Engineer: A lone tryptophan sits among the leucines and alanines of this site, on a LuxR C-terminal-related transcriptional regulator from Actinomycetes.

Target: MSTNSRTASLDAPALSPRERQIMIEWILSDRKSDVCGKLHIAPGTMNSHLSRIREKYDRVGRPAPTKAALLARALQDGYLDLHQL

Starting minibinder: DEDEDELRRRYYSYAYSLFKKLKKIENSEDDEDKISEDDIFLIAKTLLNEIKSNADLYDLVKEAISEYEDEIFEKFEKIFEKLYEKYERRRRRQ

In silico complex, binder last:
């Protein structure tokens, strides 16, 4: 029994677990400083991760240049559900 | 089935939470946070995919949008309606 062709999916970015965590926390937060405090990272580190996340989405042809675009991508890729907002 | 009423209330709440989040993003002073028309299309398409098996939820999403008068939500509603009509046209051709 094979169902491979039935579940066509969008190309997934190669996000690390840490990058996915930062993406989700950024989407759920109003300010980057709140994410930095919660995750115990420096602002420069957060910005570097966000840049890498956007680069990885660009590489799969699914740009995410804004926070709203990242929200859409997280919903599409199943990293975040509507009830979590 | 009473589960249907609970499902409808949940999806209304989900749509409301989504639009509240979008409102906060639009109100941000950070240029990174500004919402483009491409962003609106992406989110509207994603939302329609979440509800497309239940047409009643379409009306609930529009009800939730109606609480907002900002230009971005007017654009969102128009795009969401166009996508839904495309979906319905495909169904009717079956």
């Amino acid at each position: 029994m094979s169902t491979n062709s039935r579940t066509a999916s969008l190309d997934a970015p190669a996000l690390s677990p840490r990058e996915r965590q930062i993406m989700i926390e950024w989407i759920l937060s109003d300010r980057k400083s709140d994410v930095c405090g919660k995750l115990h990272i420096a602002p420069g580190t957060m910005n570097s991760h966000l840049s890498r996340i956007r680069e990885k989405y660009d590489r799969v042809g699914r740009p995410a240049p804004t926070k709203a675009a990242l929200l859409a991508r997280a919903l599409q890729d199943g990293y975040l559900d509507l009830h979590q907002l | 089935d009473e589960d249907e009423d609970e499902l409808r209330r949940r999806y209304y709440s989900y749509a409301y939470s989504l639009f509240k989040k979008l409102k906060k993003i639009e109100n941000s002073e950070d240029d990174e946070d500004k919402i483009s028309e491409d962003d609106i299309f992406l989110i509207a398409k994603t939302l329609l995919n979440e509800i497309k098996s239940n047409a009643d939820l379409y009306d609930l999403v529009k009800e939730a949008i109606s609480e907002y008068e900002d230009e971005i939500f007017e654009k969102f509603e128009k795009i969401f309606e166009k996508l839904y009509e495309k979906y319905e046209r495909r169904r009717r051709r079956q």

How do they meet?

Analyst: Mainly through the binder's first two helices and the loop between them. Every structure and binding effect here is a model's prediction, with no experiment behind it.

Engineer: Mutations are all in the binder, each candidate building on the best design so far. What does Y14Q+I25T do?

Analyst: In helix 1, Y14 rests against target L82 and H83, and I25 against target K67. Predicted affinity falls sharply. Both replacements keep those partners, though binder D33 loses K67. Reduced nonpolar surface may be responsible, at either position.

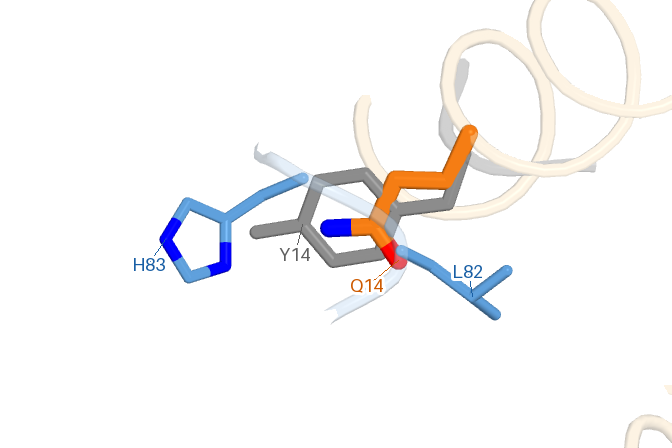
Y14Q beside target L82 and H83, with the old side chain gray, the new one orange and target residues blue. Throughout, dashed lines are the polar contacts of just the one model drawn; the text counts only contacts that most of the models share.

Engineer: And E50I+Y84H?

Analyst: E50, in helix 2, lies against target L82, while Y84 has no stable contact. The pair is predicted to strengthen binding and becomes the best design so far. I50 still meets L82 and H84 stays clear. Isoleucine plausibly suits a leucine neighbor better than charged glutamate does, though neither mutation is isolated.

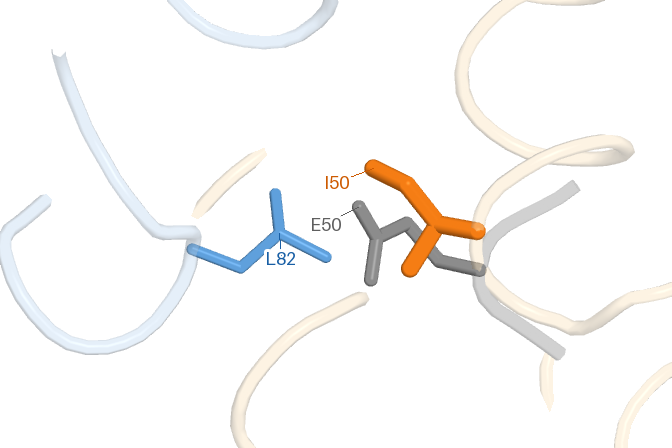
E50I beside target L82.

Engineer: What about K24R+I43L?

Analyst: K24 forms a salt bridge with target D30, and I43 contacts target A68. Predicted affinity holds steady, so neither is kept. Arginine preserves the bridge and leucine shifts to target L71 and A72, apparently an even trade.

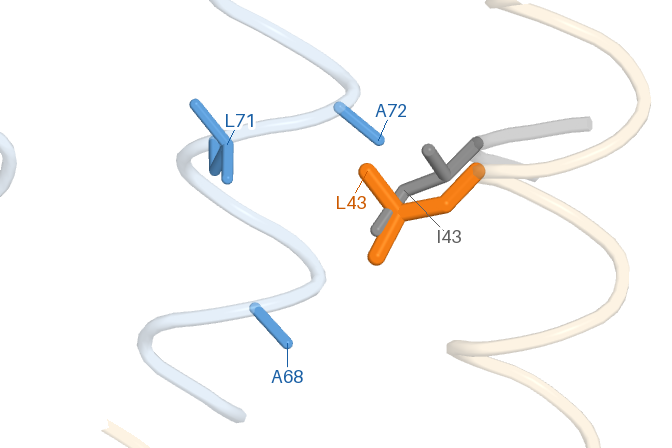
I43L with target A68, L71 and A72.

Engineer: How does L22F+D39F+L42M+L47F fare?

Analyst: L22 grazes target L71, and L47 target L82. D39 hydrogen-bonds to target T66, and L42 covers target A69, A72 and R73. The set is computed to be strongly unfavorable. No reliable binding arrangement emerges; the added rings may crowd the interface.

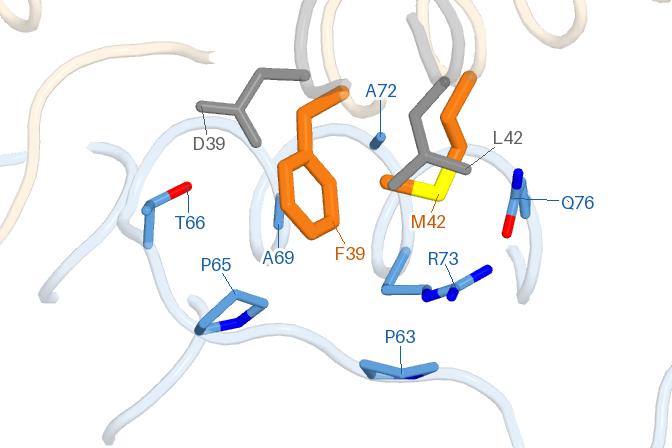
L42M and D39F near target T66, A69, A72 and R73.

Engineer: And L18M+K34Q+D39I+T46S?

Analyst: L18 sits against target L82 and L85. K34 brushes target T66, D39's partner, and T46 touches target L75 and hydrogen-bonds to target Q76. Predicted affinity falls steeply. M18 keeps its neighbors, but Q34 loses contact, I39 cannot hydrogen-bond to T66, and S46 hardly reaches Q76. The lost polar contacts are possible causes.

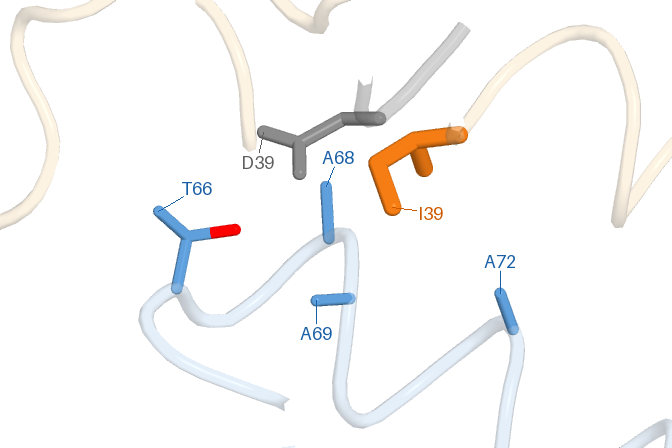
D39I with target T66, A68, A69 and A72.

Engineer: What happens with I35Y+D39N?

Analyst: The loop's I35 skims target A68, while D39 nestles against target T66 and A68. This is predicted to weaken binding greatly. Y35 contacts A68, and N39 retains the T66 hydrogen bond but loses the close packing. That bond alone seems insufficient: aspartate's charge or fit may matter, or tyrosine may be too bulky.

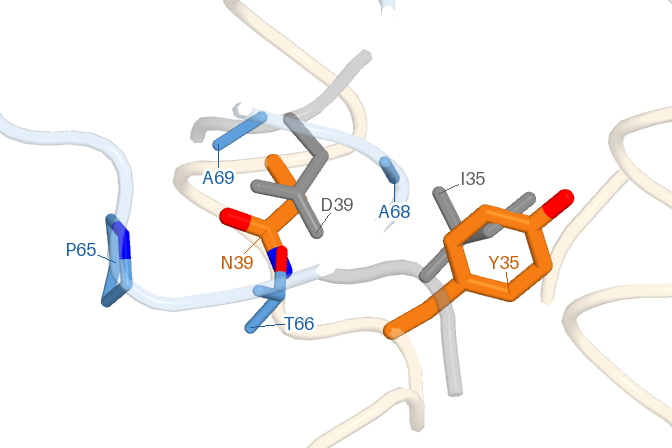
D39N and I35Y near target T66, A68 and A69.

Engineer: And T46S+I50Q?

Analyst: T46 engages target L75 and Q76, and I50 target L82. Predicted affinity falls. S46 keeps L75 but loses Q76, and Q50 puts a polar group against L82, perhaps undoing isoleucine's hydrophobic match.

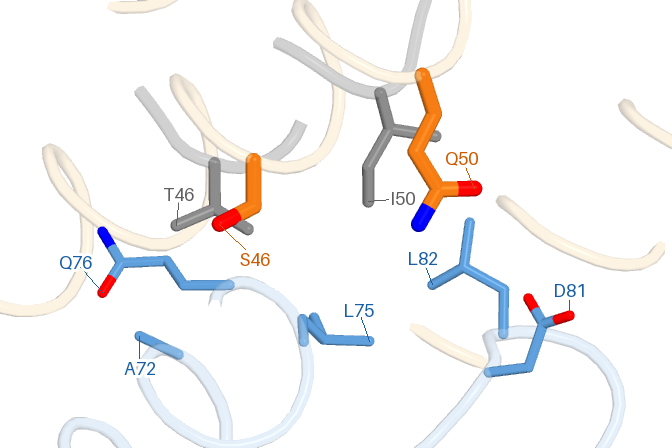
T46S and I50Q with target L75, Q76 and L82.

Engineer: What of L18F+K52G?

Analyst: L18 meets target L82 and L85; K52 has no lasting partner. The pair is computed to be neutral and is set aside. The ring also reaches target L71 and L75, while binder S17 loses L85. Broader contact brings no clear gain here.

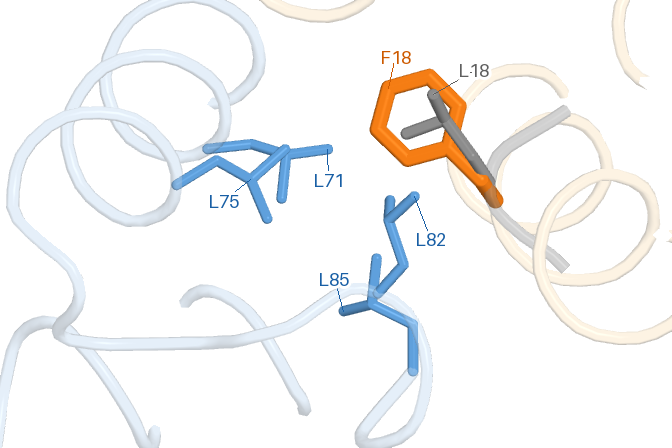
L18F among target L71, L75, L82 and L85.

Engineer: And D5E+I43L?

Analyst: D5 lies outside the interface, and I43 touches target A68. Predicted affinity is about the same, so neither stays. E5 remains uninvolved, and L43 again moves to target L71 and A72, suggesting either isomer fits.

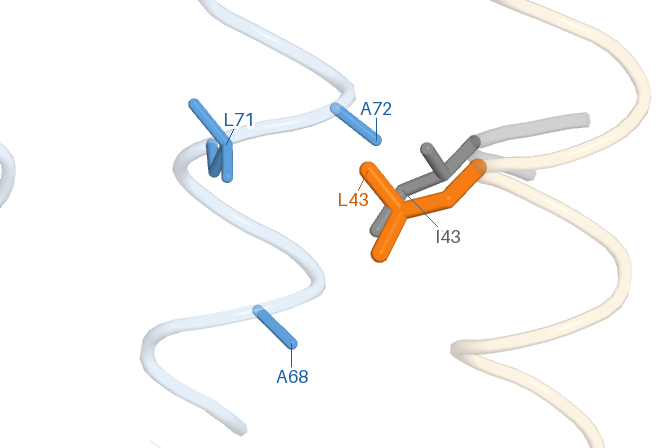
I43L near target A68, L71 and A72.

Engineer: How about I25Q+T46L?

Analyst: I25 leans on target K67, and T46 on target L75 and Q76. The pair is computed to be highly unfavorable. Those neighbors remain, but the Q76 hydrogen bond disappears. Leucine may be oversized, or glutamine a poor match for lysine's nonpolar stem.

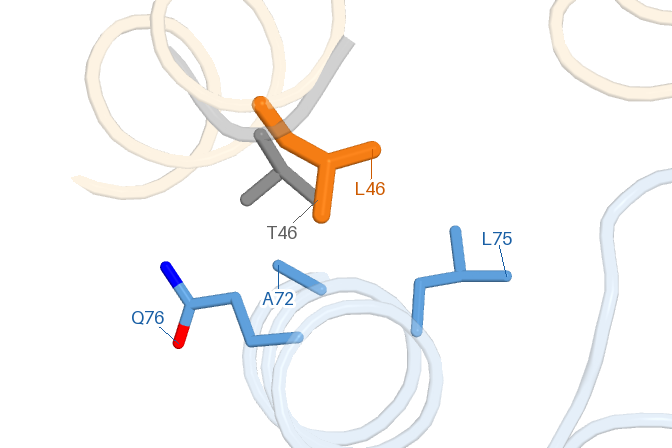
T46L with target A72, L75 and Q76.

Engineer: And Y14D+D33N?

Analyst: Y14 contacts target L82 and H83; D33 just brushes target W26 and K67. Predicted affinity scarcely moves, and neither is adopted. D14 keeps tyrosine's partners, and N33 settles against K67. The ring seems dispensable, which casts suspicion on I25T in the first candidate.

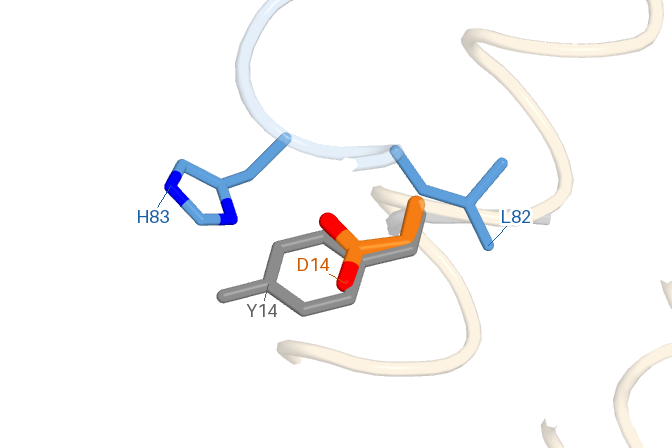
Y14D beside target L82 and H83.

Engineer: What does L18M+I25P+I43T+T46Y do?

Analyst: On the target, L18 touches L82 and L85, I25 touches K67, I43 touches A68, and T46 touches L75 and Q76. Predicted affinity falls drastically. The binder's placement becomes uncertain, leaving no trustworthy contacts. Proline could disrupt helix 1, and tyrosine could overfill position 46.

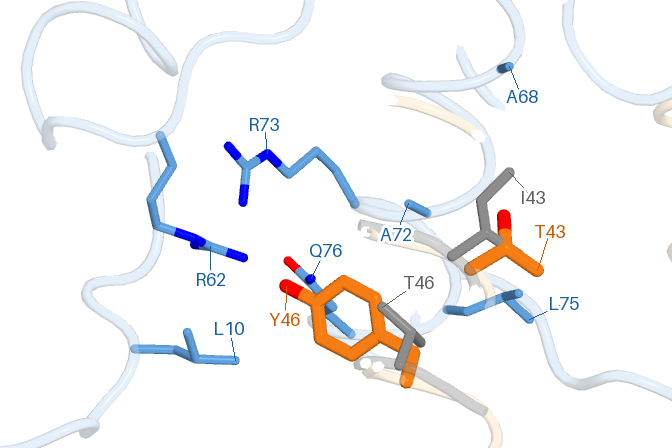
T46Y and I43T, with the variant laid onto the earlier design's pose, near target A68, A72, L75 and Q76.

Engineer: And S17A+L42E?

Analyst: S17 abuts target L85, while L42 spans target A69, A72 and R73. The computed effect is negligible, so both are dropped. A17 makes only glancing contact. E42 forms a salt bridge with R73 and a hydrogen bond to target Q76, which may offset the lost hydrophobic packing.

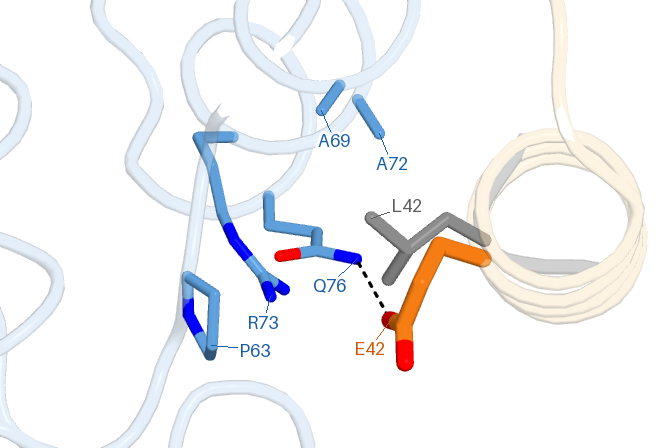
L42E with target A69, A72, R73 and Q76.

Engineer: What about K34P+T46A?

Analyst: K34 grazes target T66; T46 meets target L75 and hydrogen-bonds to target Q76. Predicted affinity stays level, and the best design so far stands. P34 still grazes T66, and A46 only brushes its neighbors. The hydrogen bond therefore looks optional, unless proline compensates, and the earlier T46S losses may owe more to the accompanying mutations.

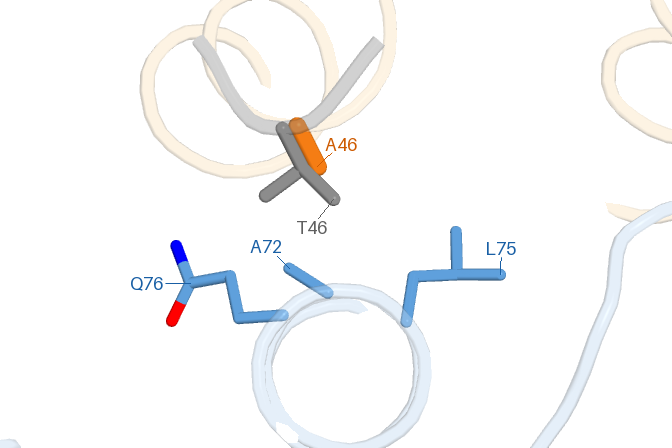
T46A with target A72, L75 and Q76.

Engineer: And Y16S+L18F+I43L+L60V?

Analyst: Y16 and L60 have no steady target partners. L18 contacts target L82 and L85, and I43 target A68. Predicted affinity rises, making this the best design so far. F18 adds target L75, and L43 moves to target L71 and A72. Each appeared in neutral candidates, so they may cooperate across this hydrophobic patch, or S16 and V60 may help indirectly.

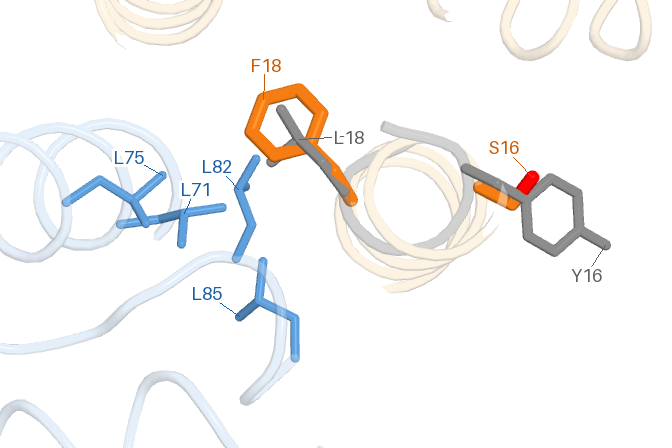
L18F and Y16S, shown with target L71, L75, L82 and L85.

Engineer: How does I51L+R91K fare?

Analyst: Neither I51, in helix 2, nor R91, in helix 4, engages the target. The pair is computed to make little difference and is left out. Both conservative replacements stay off the interface, which likely explains it.

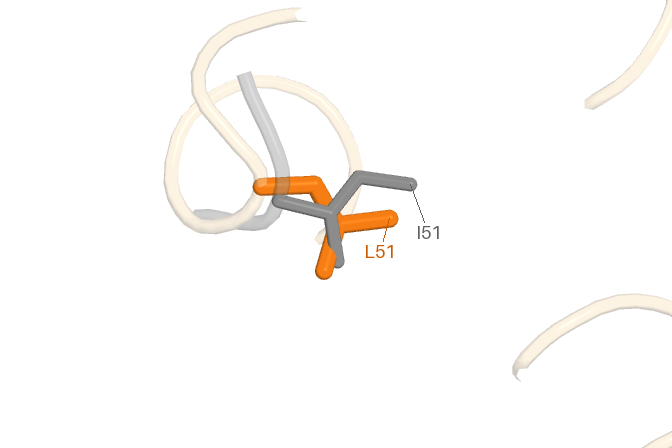
I51L, with no target residue close enough to draw.

Engineer: And F18M+E32L+D33W+L43M?

Analyst: F18 covers target L75, L82 and L85, and L43 target L71 and A72. E32 forms a salt bridge with target K32, and D33 skims target W26 and K67. The combination is predicted to weaken binding. M43 keeps its partners, but M18 loses L75 and both loop residues disengage. Either the missing ring or the broken bridge could contribute.

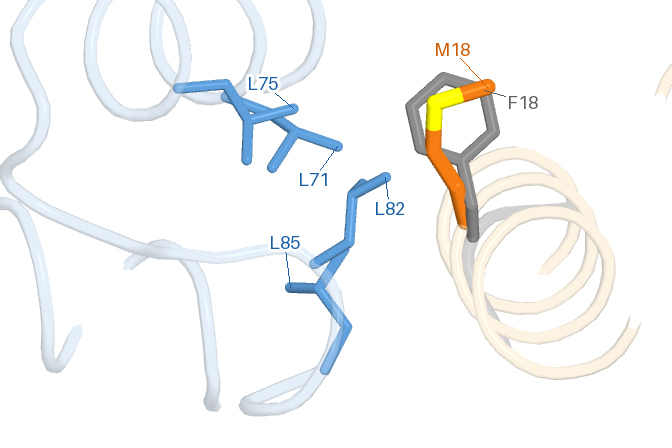
F18M among target L71, L75, L82 and L85.

Engineer: What about I35V+E69G?

Analyst: I35 rests on target A68, and E69 is away from the interface. Predicted affinity is essentially unchanged, so neither is retained. Valine still reaches A68, suggesting a smaller branched side chain suffices.

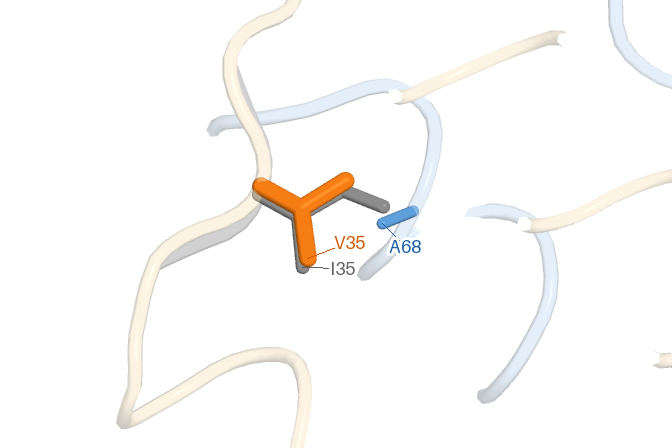
I35V beside target A68.

Engineer: Which design is best overall?

Analyst: The one carrying Y16S+L18F+I43L+E50I+L60V+Y84H, with a confidently modelled interface and higher predicted affinity than the start.

Final design: DEDEDELRRRYYSYASSFFKKLKKIENSEDDEDKISEDDIFLLAKTLLNIIKSNADLYDVVKEAISEYEDEIFEKFEKIFEKLHEKYERRRRRQ

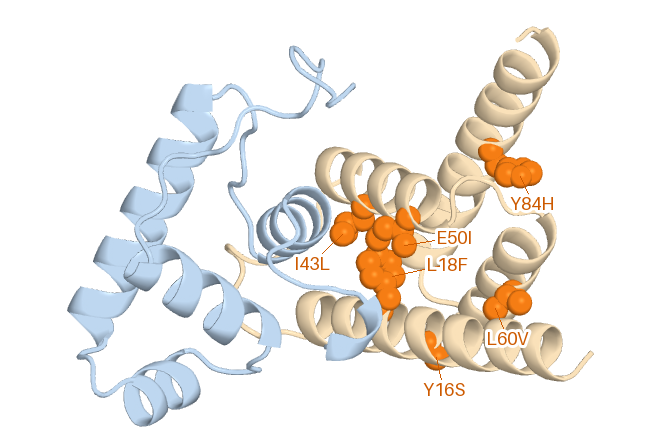
The whole final complex, target pale blue and binder pale orange, with side chains that differ from the start as orange spheres.

Engineer: So what does this target want?

Analyst: The predictions favor hydrophobic cover over target L71, A72, L75, L82 and L85, supplied by binder F18, L43, L47 and I50. They favor keeping binder I25 against target K67 and binder D39 at target T66: every candidate replacing either suffers a large predicted loss, though always alongside other mutations. At the edges, a positive residue at binder position 24 pairs with target D30, and a negative one at 32 with target K32.

Binder position 46 appears to suit threonine or alanine, 35 isoleucine or valine, and 42 leucine or glutamate, while 14 can do without its ring. The predictions discourage bulky side chains at 35, 39 and 46, polar residues or proline at 25, and a return to polarity at 50.